Designing a minibinder against RuvC

The target is the crossover junction endodeoxyribonuclease RuvC from an unclassified Candidatus Omnitrophota organism, or possibly one domain of it: MRIAGVDPGTIHAGVGIIDGSGREPKLIFSGTIHTTGNKLISVRLELIYTELKTVFERWKPDVVALENVFYNKNFQSAVRVGEARAAAMIAARACAISVVEYAPARVKQAVCGNGRASKEQVQYMVRHILNVRRPLDPDSADALAVALCHLNTRGRGVLQYAPTISAGRGIRSRVL

The starting design is a 64-residue minibinder: MSASELFARALDKLAAIDKAYELDVYHDGESVRMVLYVDDPEDRAEMREVFKDDPEVHVATDRR

Modelled complex:
């Protein structure tokens, strides 16, 4: 019923929590954890773990959703994303919360109806779906997108968008 | 109070309020600062009162 999404990174990590128990998804919390003032990777990972654990303890989501693919031109950046993902998973486990993963295309499909949607399109749709009028931090918006993807997978069509966005394939990932 | 304890304290205050806000946390060495984004001017005034004794929490309007 309550879903946390995380957009992991060692420099900044986004977290968002939604409630899917009602007719429409409800925004509960969003935020971005910035560790840029700390040079040691071990310190940054500890901060990510600690702050995410605090968020999970406070709002007690039933599940934590992550993207399961990292694509990166820079090898070191890819390693850092993997490390941040591990910190998020361990934080969820420390709270006895299950972790689920979604491919980026599946997140885009769930939120935008188009598995090849741009980052800007995803962020726009997140704000629209959650009725948020203010600009969101991109990392927070991406975290909320993953949470909405999980809700859409379990909630049986709580997210509504035009069925013609994808010619014959874009909606097949939903089982009604 | 450690940076993580200050973050937890801020979350405790926010959880007592039946509204959703965006809270960003910035760790800089041993210090921490937080930005709470609040669009509604009346809510902003209320949040400034809630956090008046928490100098690490800055209540701001929406981001640019």
């Amino acid at each position: 019923m309550r879903i946390a999404g995380v957009d992991p990174g060692t420099i900044h990590a986004g977290v968002g929590i939604i409630d899917g128990s009602g007719r429409e998804p409800k925004l509960i919390f969003s935020g971005t954890i910035h560790t840029t003032g700390n040079k040691l990777i071990s310190v940054r990972l500890e901060l990510i773990y600690t702050e995410l654990k605090t968020v999970f303890e406070r709002w007690k989501p039933d599940v934590v959703a992550l993207e399961n693919v990292f694509y990166n031109k820079n090898f070191q950046s890819a390693v850092r994303v993997g490390e941040a993902r591990a910190a998020a998973m361990i934080a969820a486990r420390a709270c006895a919360i299950s972790v689920v993963e979604y491919a980026p295309a599946r997140v885009k499909q769930a939120v935008c109806g188009n598995g090849r949607a741009s980052k800007e399109q995803v962020q726009y749709m997140v704000r629209h779906i959650l009725n948020v009028r203010r600009p969101l931090d991109p990392d927070s918006a991406d975290a909320l997108a993953v949470a909405l993807c999980h809700l859409n997978t379990r909630g049986r069509g709580v997210l509504q968008y035009a069925p013609t966005i994808s010619a014959g394939r874009g909606i097949r990932s939903r089982v009604l | 109070m450690s940076a993580s304890e200050l973050f937890a304290r801020a979350l405790d205050k926010l959880a007592a309020i039946d509204k959703a806000y965006e809270l960003d946390v910035y760790h800089d060495g041993e210090s921490v600062r937080m930005v709470l984004y609040v669009d509604d001017p009346e809510d902003r005034a209320e949040m400034r009162e809630v956090f008046k004794d928490d100098p690490e929490v800055h209540v701001a309007t929406d981001r640019r």

The site combines a strand, a helix and nearby loops. The binder's first strand pairs with the target's backbone at S30, T32 and H34, while its first helix lays F7 and L11 against the target helix carrying T54, V55, R58 and W59. Binder D39 and R63 reach the target loop around R134 and D137. All structures and outcomes here are computed predictions, untested by experiment. Each trial makes one substitution in the parent, the best design so far.

Trial 1, D24E in the binder's first strand, ranks worse. Aspartate hydrogen bonds to the backbone of target T32. Glutamate loses that bond but stays near the negative charge of target D137, so its extra carbon seems to spoil the fit without relieving the repulsion.

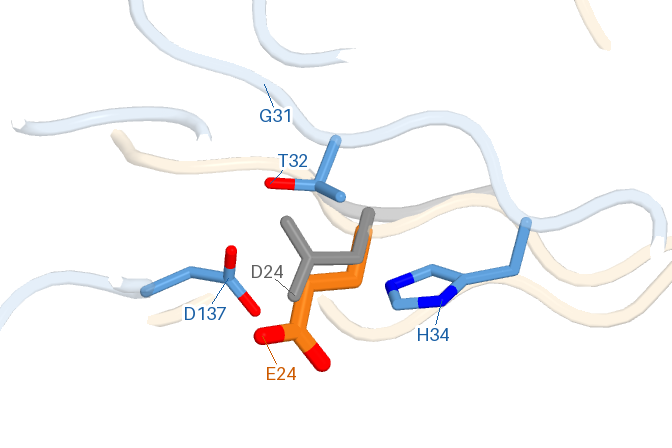
D24E, with the old side chain in gray, the new one in orange and target T32, H34 and D137 in blue. The close-ups each come from a single predicted structure, whose polar contacts are dashed; the discussion ignores those that don't recur across predictions.

Trial 2, L11I in the first helix, is predicted to be advantageous and becomes the parent. Isoleucine keeps leucine's contacts with target F29, T54, R58 and W59 but gives up V55. Elsewhere, binder S4 gains a hydrogen bond to target E51, and binder H27 settles against the same residue. Branching closer to the backbone may suit this patch, though the local contacts alone do not explain the gain.

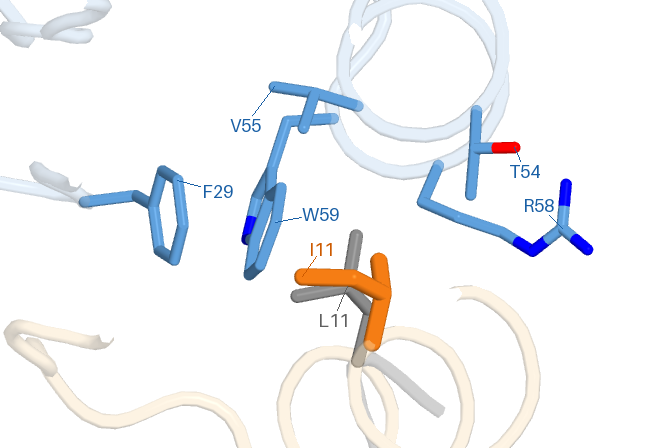
L11I among target F29, T54, V55, R58 and W59.

Trial 3 places V25P in the first strand and ranks far worse. Valine makes backbone hydrogen bonds with target T32 and H34. Proline still touches target I33 and bonds to H34, but it has no amide hydrogen to donate, and the T32 bond disappears. Broken strand pairing is the likely cause.

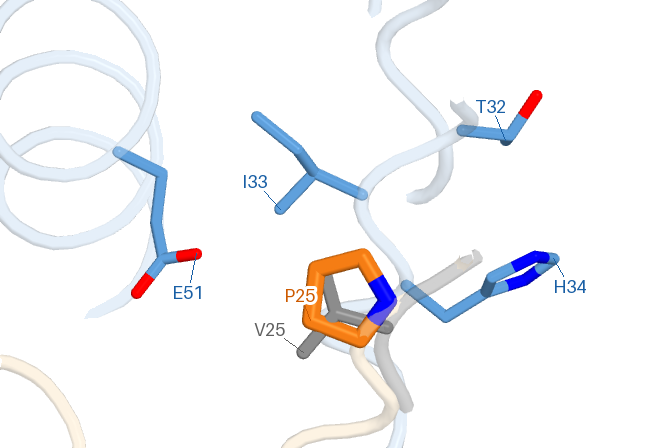
V25P beside target T32, I33 and H34.

In trial 4, D28P at the end of that strand is predicted to be tolerated, leaving the parent unchanged. Aspartate rests against target G37, whereas proline finds no lasting partner, and binder H27 loses its backbone bond to G37. This end of the pairing appears more forgiving than the middle.

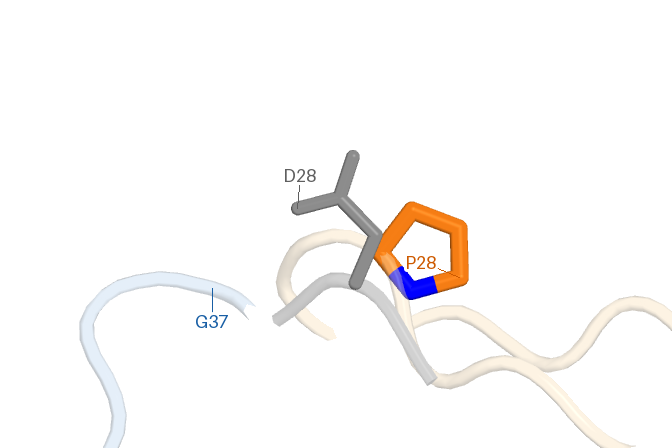
D28P near target G37.

Trial 5, E22P at the strand's other end, ranks about level with the parent and is not kept. A salt bridge to target R134 gives way to glancing contact with target S30 and L136, suggesting that the bridge is dispensable.

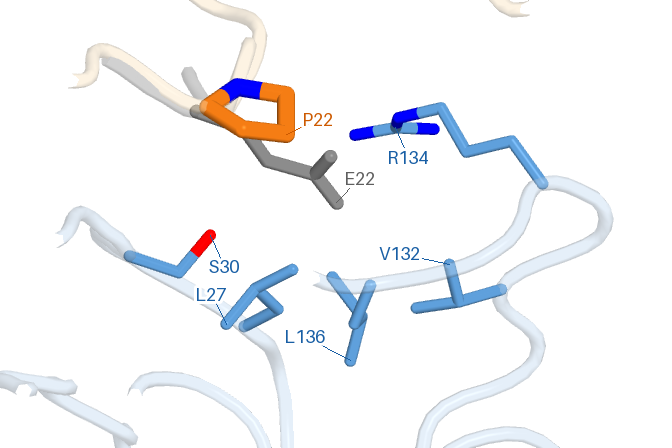
E22P with target S30, R134 and L136.

Trial 6 tries Y21Q in the preceding loop, with no real change in rank, so the parent stays. Both residues make a backbone hydrogen bond with target S30. Glutamine adds one with target I28, but binder A20 loses touch with I28, perhaps offsetting it.

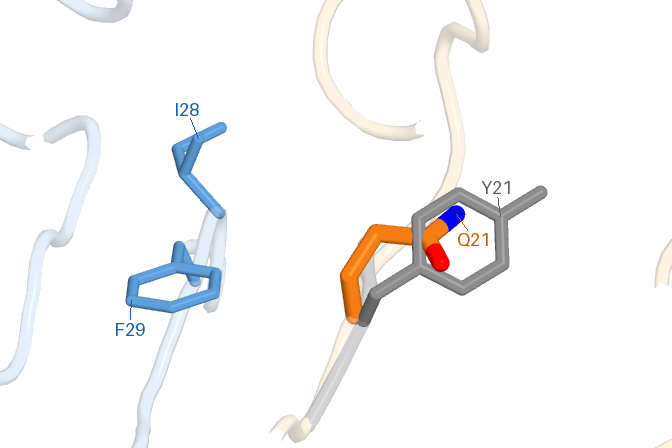
Y21Q next to target I28 and F29.

Trial 7, F7L in the first helix, is predicted to be severely damaging. Phenylalanine covers target E51, T54 and V55, while leucine misses V55. Binder I11 picks up V55 but leaves target F29 and T54. The large ring probably both fills space and keeps its helical neighbor seated.

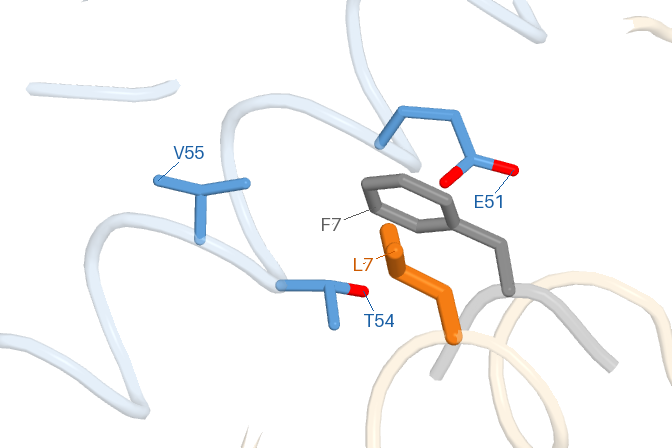
F7L against target E51, T54 and V55.

With I11E, trial 8 ranks far worse. Isoleucine's packing against target F29, T54, R58 and W59 is reduced to a salt bridge with R58, and binder A15 parts from W59. A charge pair seems a poor exchange for covering this largely nonpolar surface.

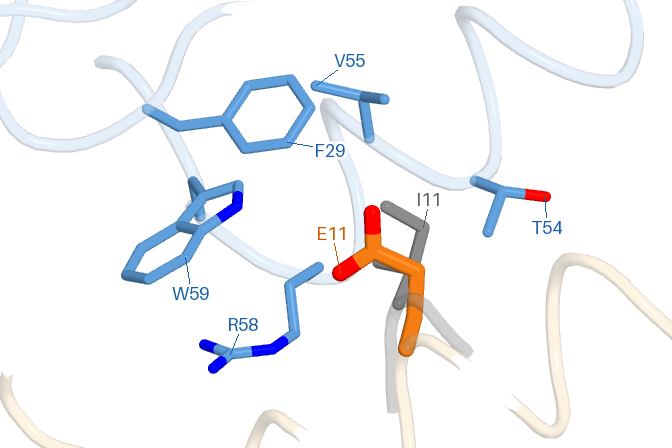
I11E with target F29, T54, R58 and W59.

Trial 9, I11Q, is predicted to be strongly damaging too. Glutamine reaches the same target residues as isoleucine and even hydrogen bonds to W59. Taken with the glutamate result, this suggests that burying a polar group here is costly, charged or not.

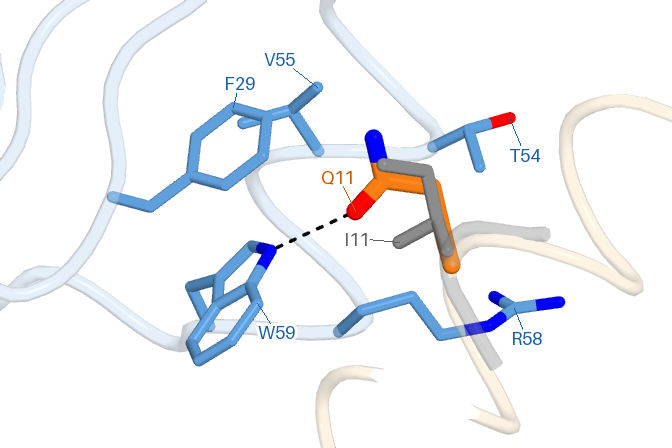
I11Q among target F29, T54, R58 and W59.

Trial 10 brings L23Y to the first strand and ranks far below the parent. Leucine lies against target F29 and pairs with the S30 backbone. Tyrosine keeps both interactions and adds contacts along target S30, G31 and T32, but binder D24 trades its T32 hydrogen bond for one to target H34. The bulkier, more polar ring may fit poorly here despite touching more.

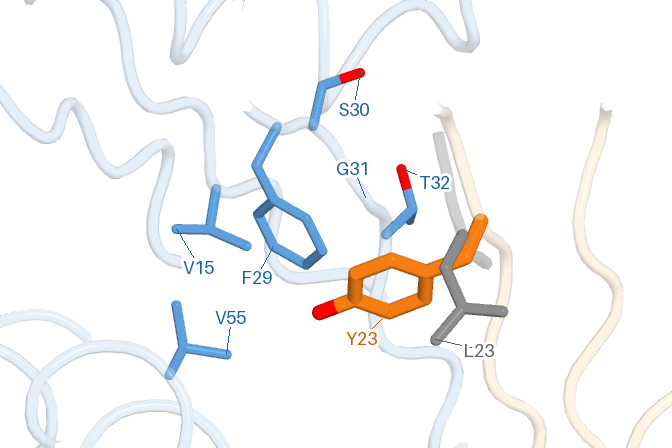
L23Y alongside target F29, S30, G31 and T32.

The loop substitution A20R, in trial 11, ranks worse. Alanine nestles against target L27 and I28, whereas arginine reaches to the backbone of target L130 and N131. Binder Y21 and D24 lose their bonds to the target strand, so the long side chain may pull the pairing out of position.

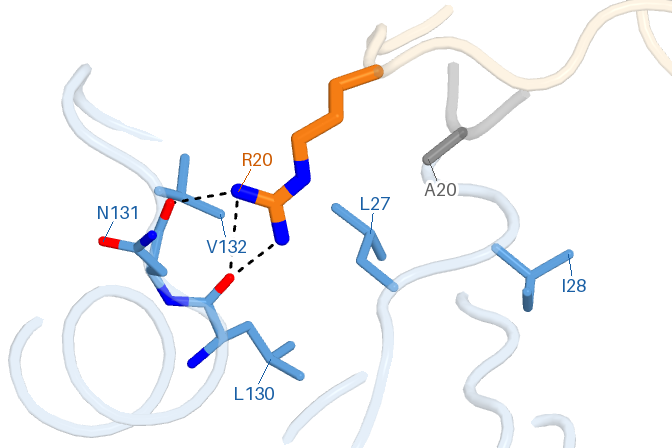
A20R with target L27, I28, L130 and N131.

Trial 12, E22Y, is predicted to be tolerated but is not carried forward. Tyrosine replaces the salt bridge to target R134 with packing against target L27, V132, R134 and L136, apparently an even trade.

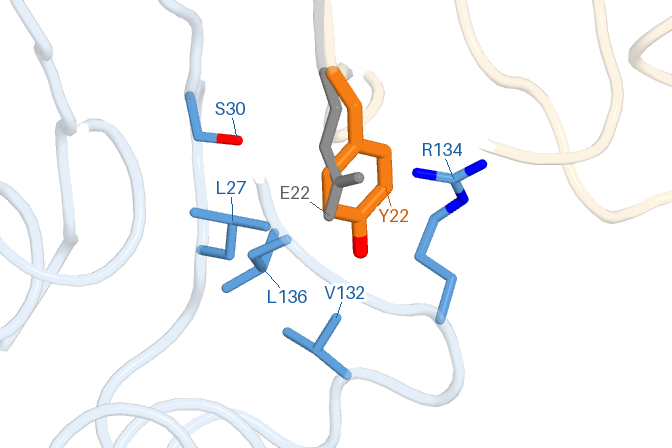
E22Y amid target L27, V132, R134 and L136.

In trial 13, E22Q ranks much the same as the parent, which remains. Glutamine gives up the R134 salt bridge and hydrogen bonds to target S30 and S140. In this parent, quite different chemistries seem to serve equally well at position 22.

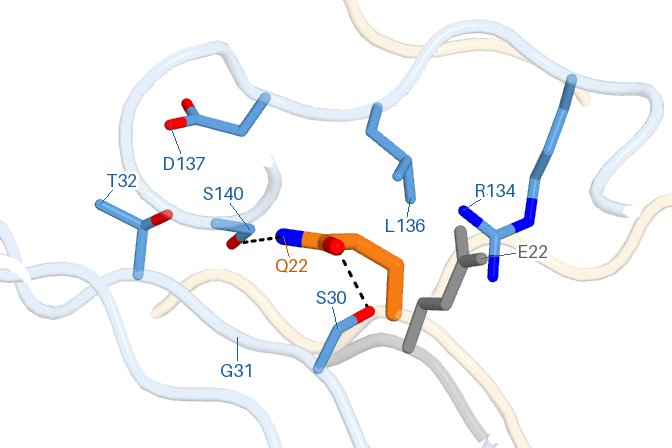
E22Q near target S30, R134 and S140.

Trial 14, Y21P in the loop, ranks better and becomes the parent, with I11 retained. Like tyrosine, proline makes a backbone hydrogen bond with target S30, which its carbonyl can still accept. Binder D18 gains a salt bridge to target K26, binder A20's backbone bonds to target R134, and binder E22 leaves R134 for target D137. Proline may stiffen the loop in a shape that suits the site.

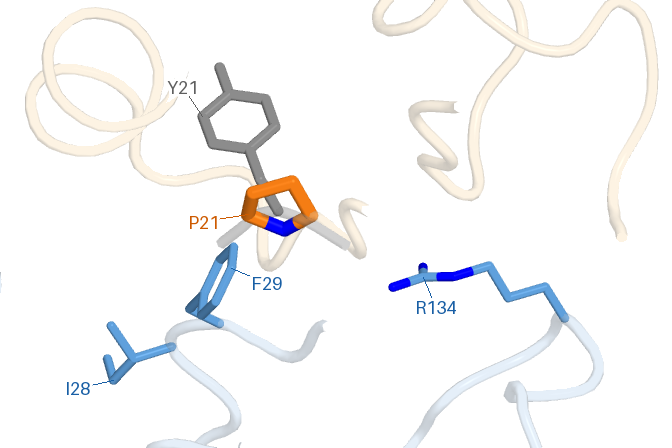
Y21P with target I28, F29 and R134.

Trial 15, E22R, is predicted to be damaging. In the new parent, glutamate touches target S30 and hydrogen bonds to the backbone of target D137, despite their like charges. Arginine removes that repulsion but bonds to the backbone of target P135 instead, and binder L23 loses its pairing with target T32. Geometry may matter more than charge here.

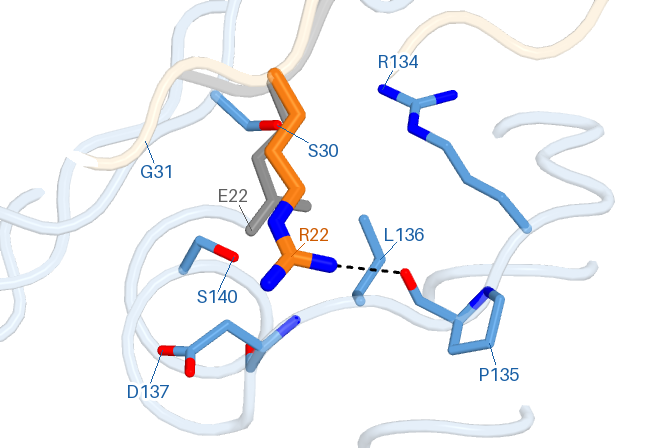
E22R beside target S30, P135 and D137.

Trial 16 tries E22F, which ranks worse. Phenylalanine keeps the contact with target S30 but cannot make the D137 hydrogen bond, and binder A20 and D24 lose bonds to the target as well. Position 22 may be more demanding beside P21, although no replacement is tried in both parents.

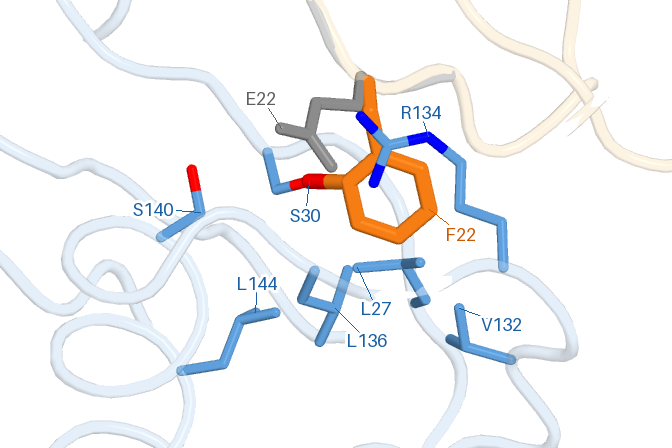
E22F with target L27, S30, R134 and L136.

In trial 17, the loop substitution D39E is predicted to be damaging. Aspartate hydrogen bonds to the backbone of target R133 and R134 and forms a salt bridge with R134. Glutamate merely leans on R133, probably because its longer reach misplaces the carboxylate.

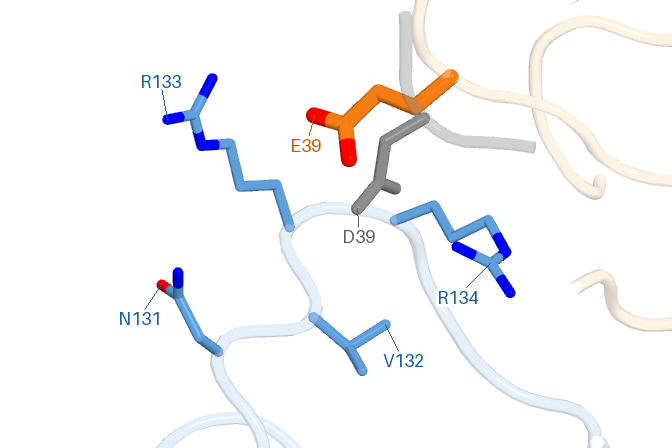
D39E next to target R133 and R134.

The best design carries L11I and Y21P, ranks far better than the start and has a confidently predicted interface: MSASELFARAIDKLAAIDKAPELDVYHDGESVRMVLYVDDPEDRAEMREVFKDDPEVHVATDRR

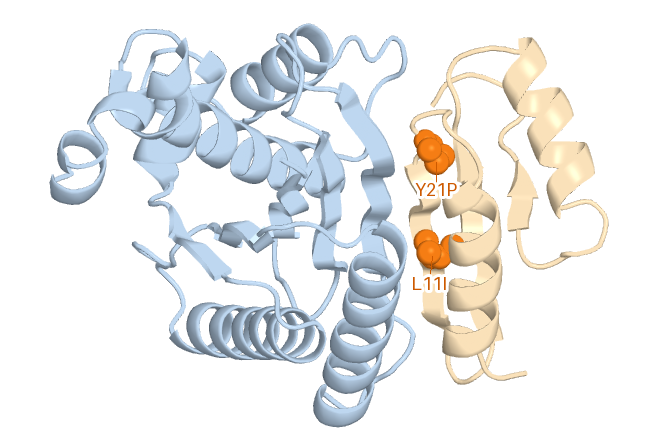
The final complex, with the target in pale blue, the binder in pale orange and the L11I and Y21P side chains as orange spheres.

Against this target, the predictions favor a binder strand whose backbone, through L23, V25 and H27, pairs with target S30, T32 and H34. Proline is best avoided at position 25, although it is favored in the loop at 21 and tolerated at the strand's ends. Beside the strand, the target patch of F29, T54, V55 and W59 favors closely fitted nonpolar side chains: phenylalanine over leucine at binder position 7, isoleucine over leucine or polar residues at 11, and leucine over tyrosine at 23.

At the edges, the predictions favor a small alanine at binder position 20 and short aspartates at 24 and 39, where they can bond to the target backbone. Position 22 accepts varied side chains beside Y21, but with P21, glutamate ranks above arginine or phenylalanine. Extra contacts are not worth pursuing when they disturb the strand pairing or put polar groups in the nonpolar patch.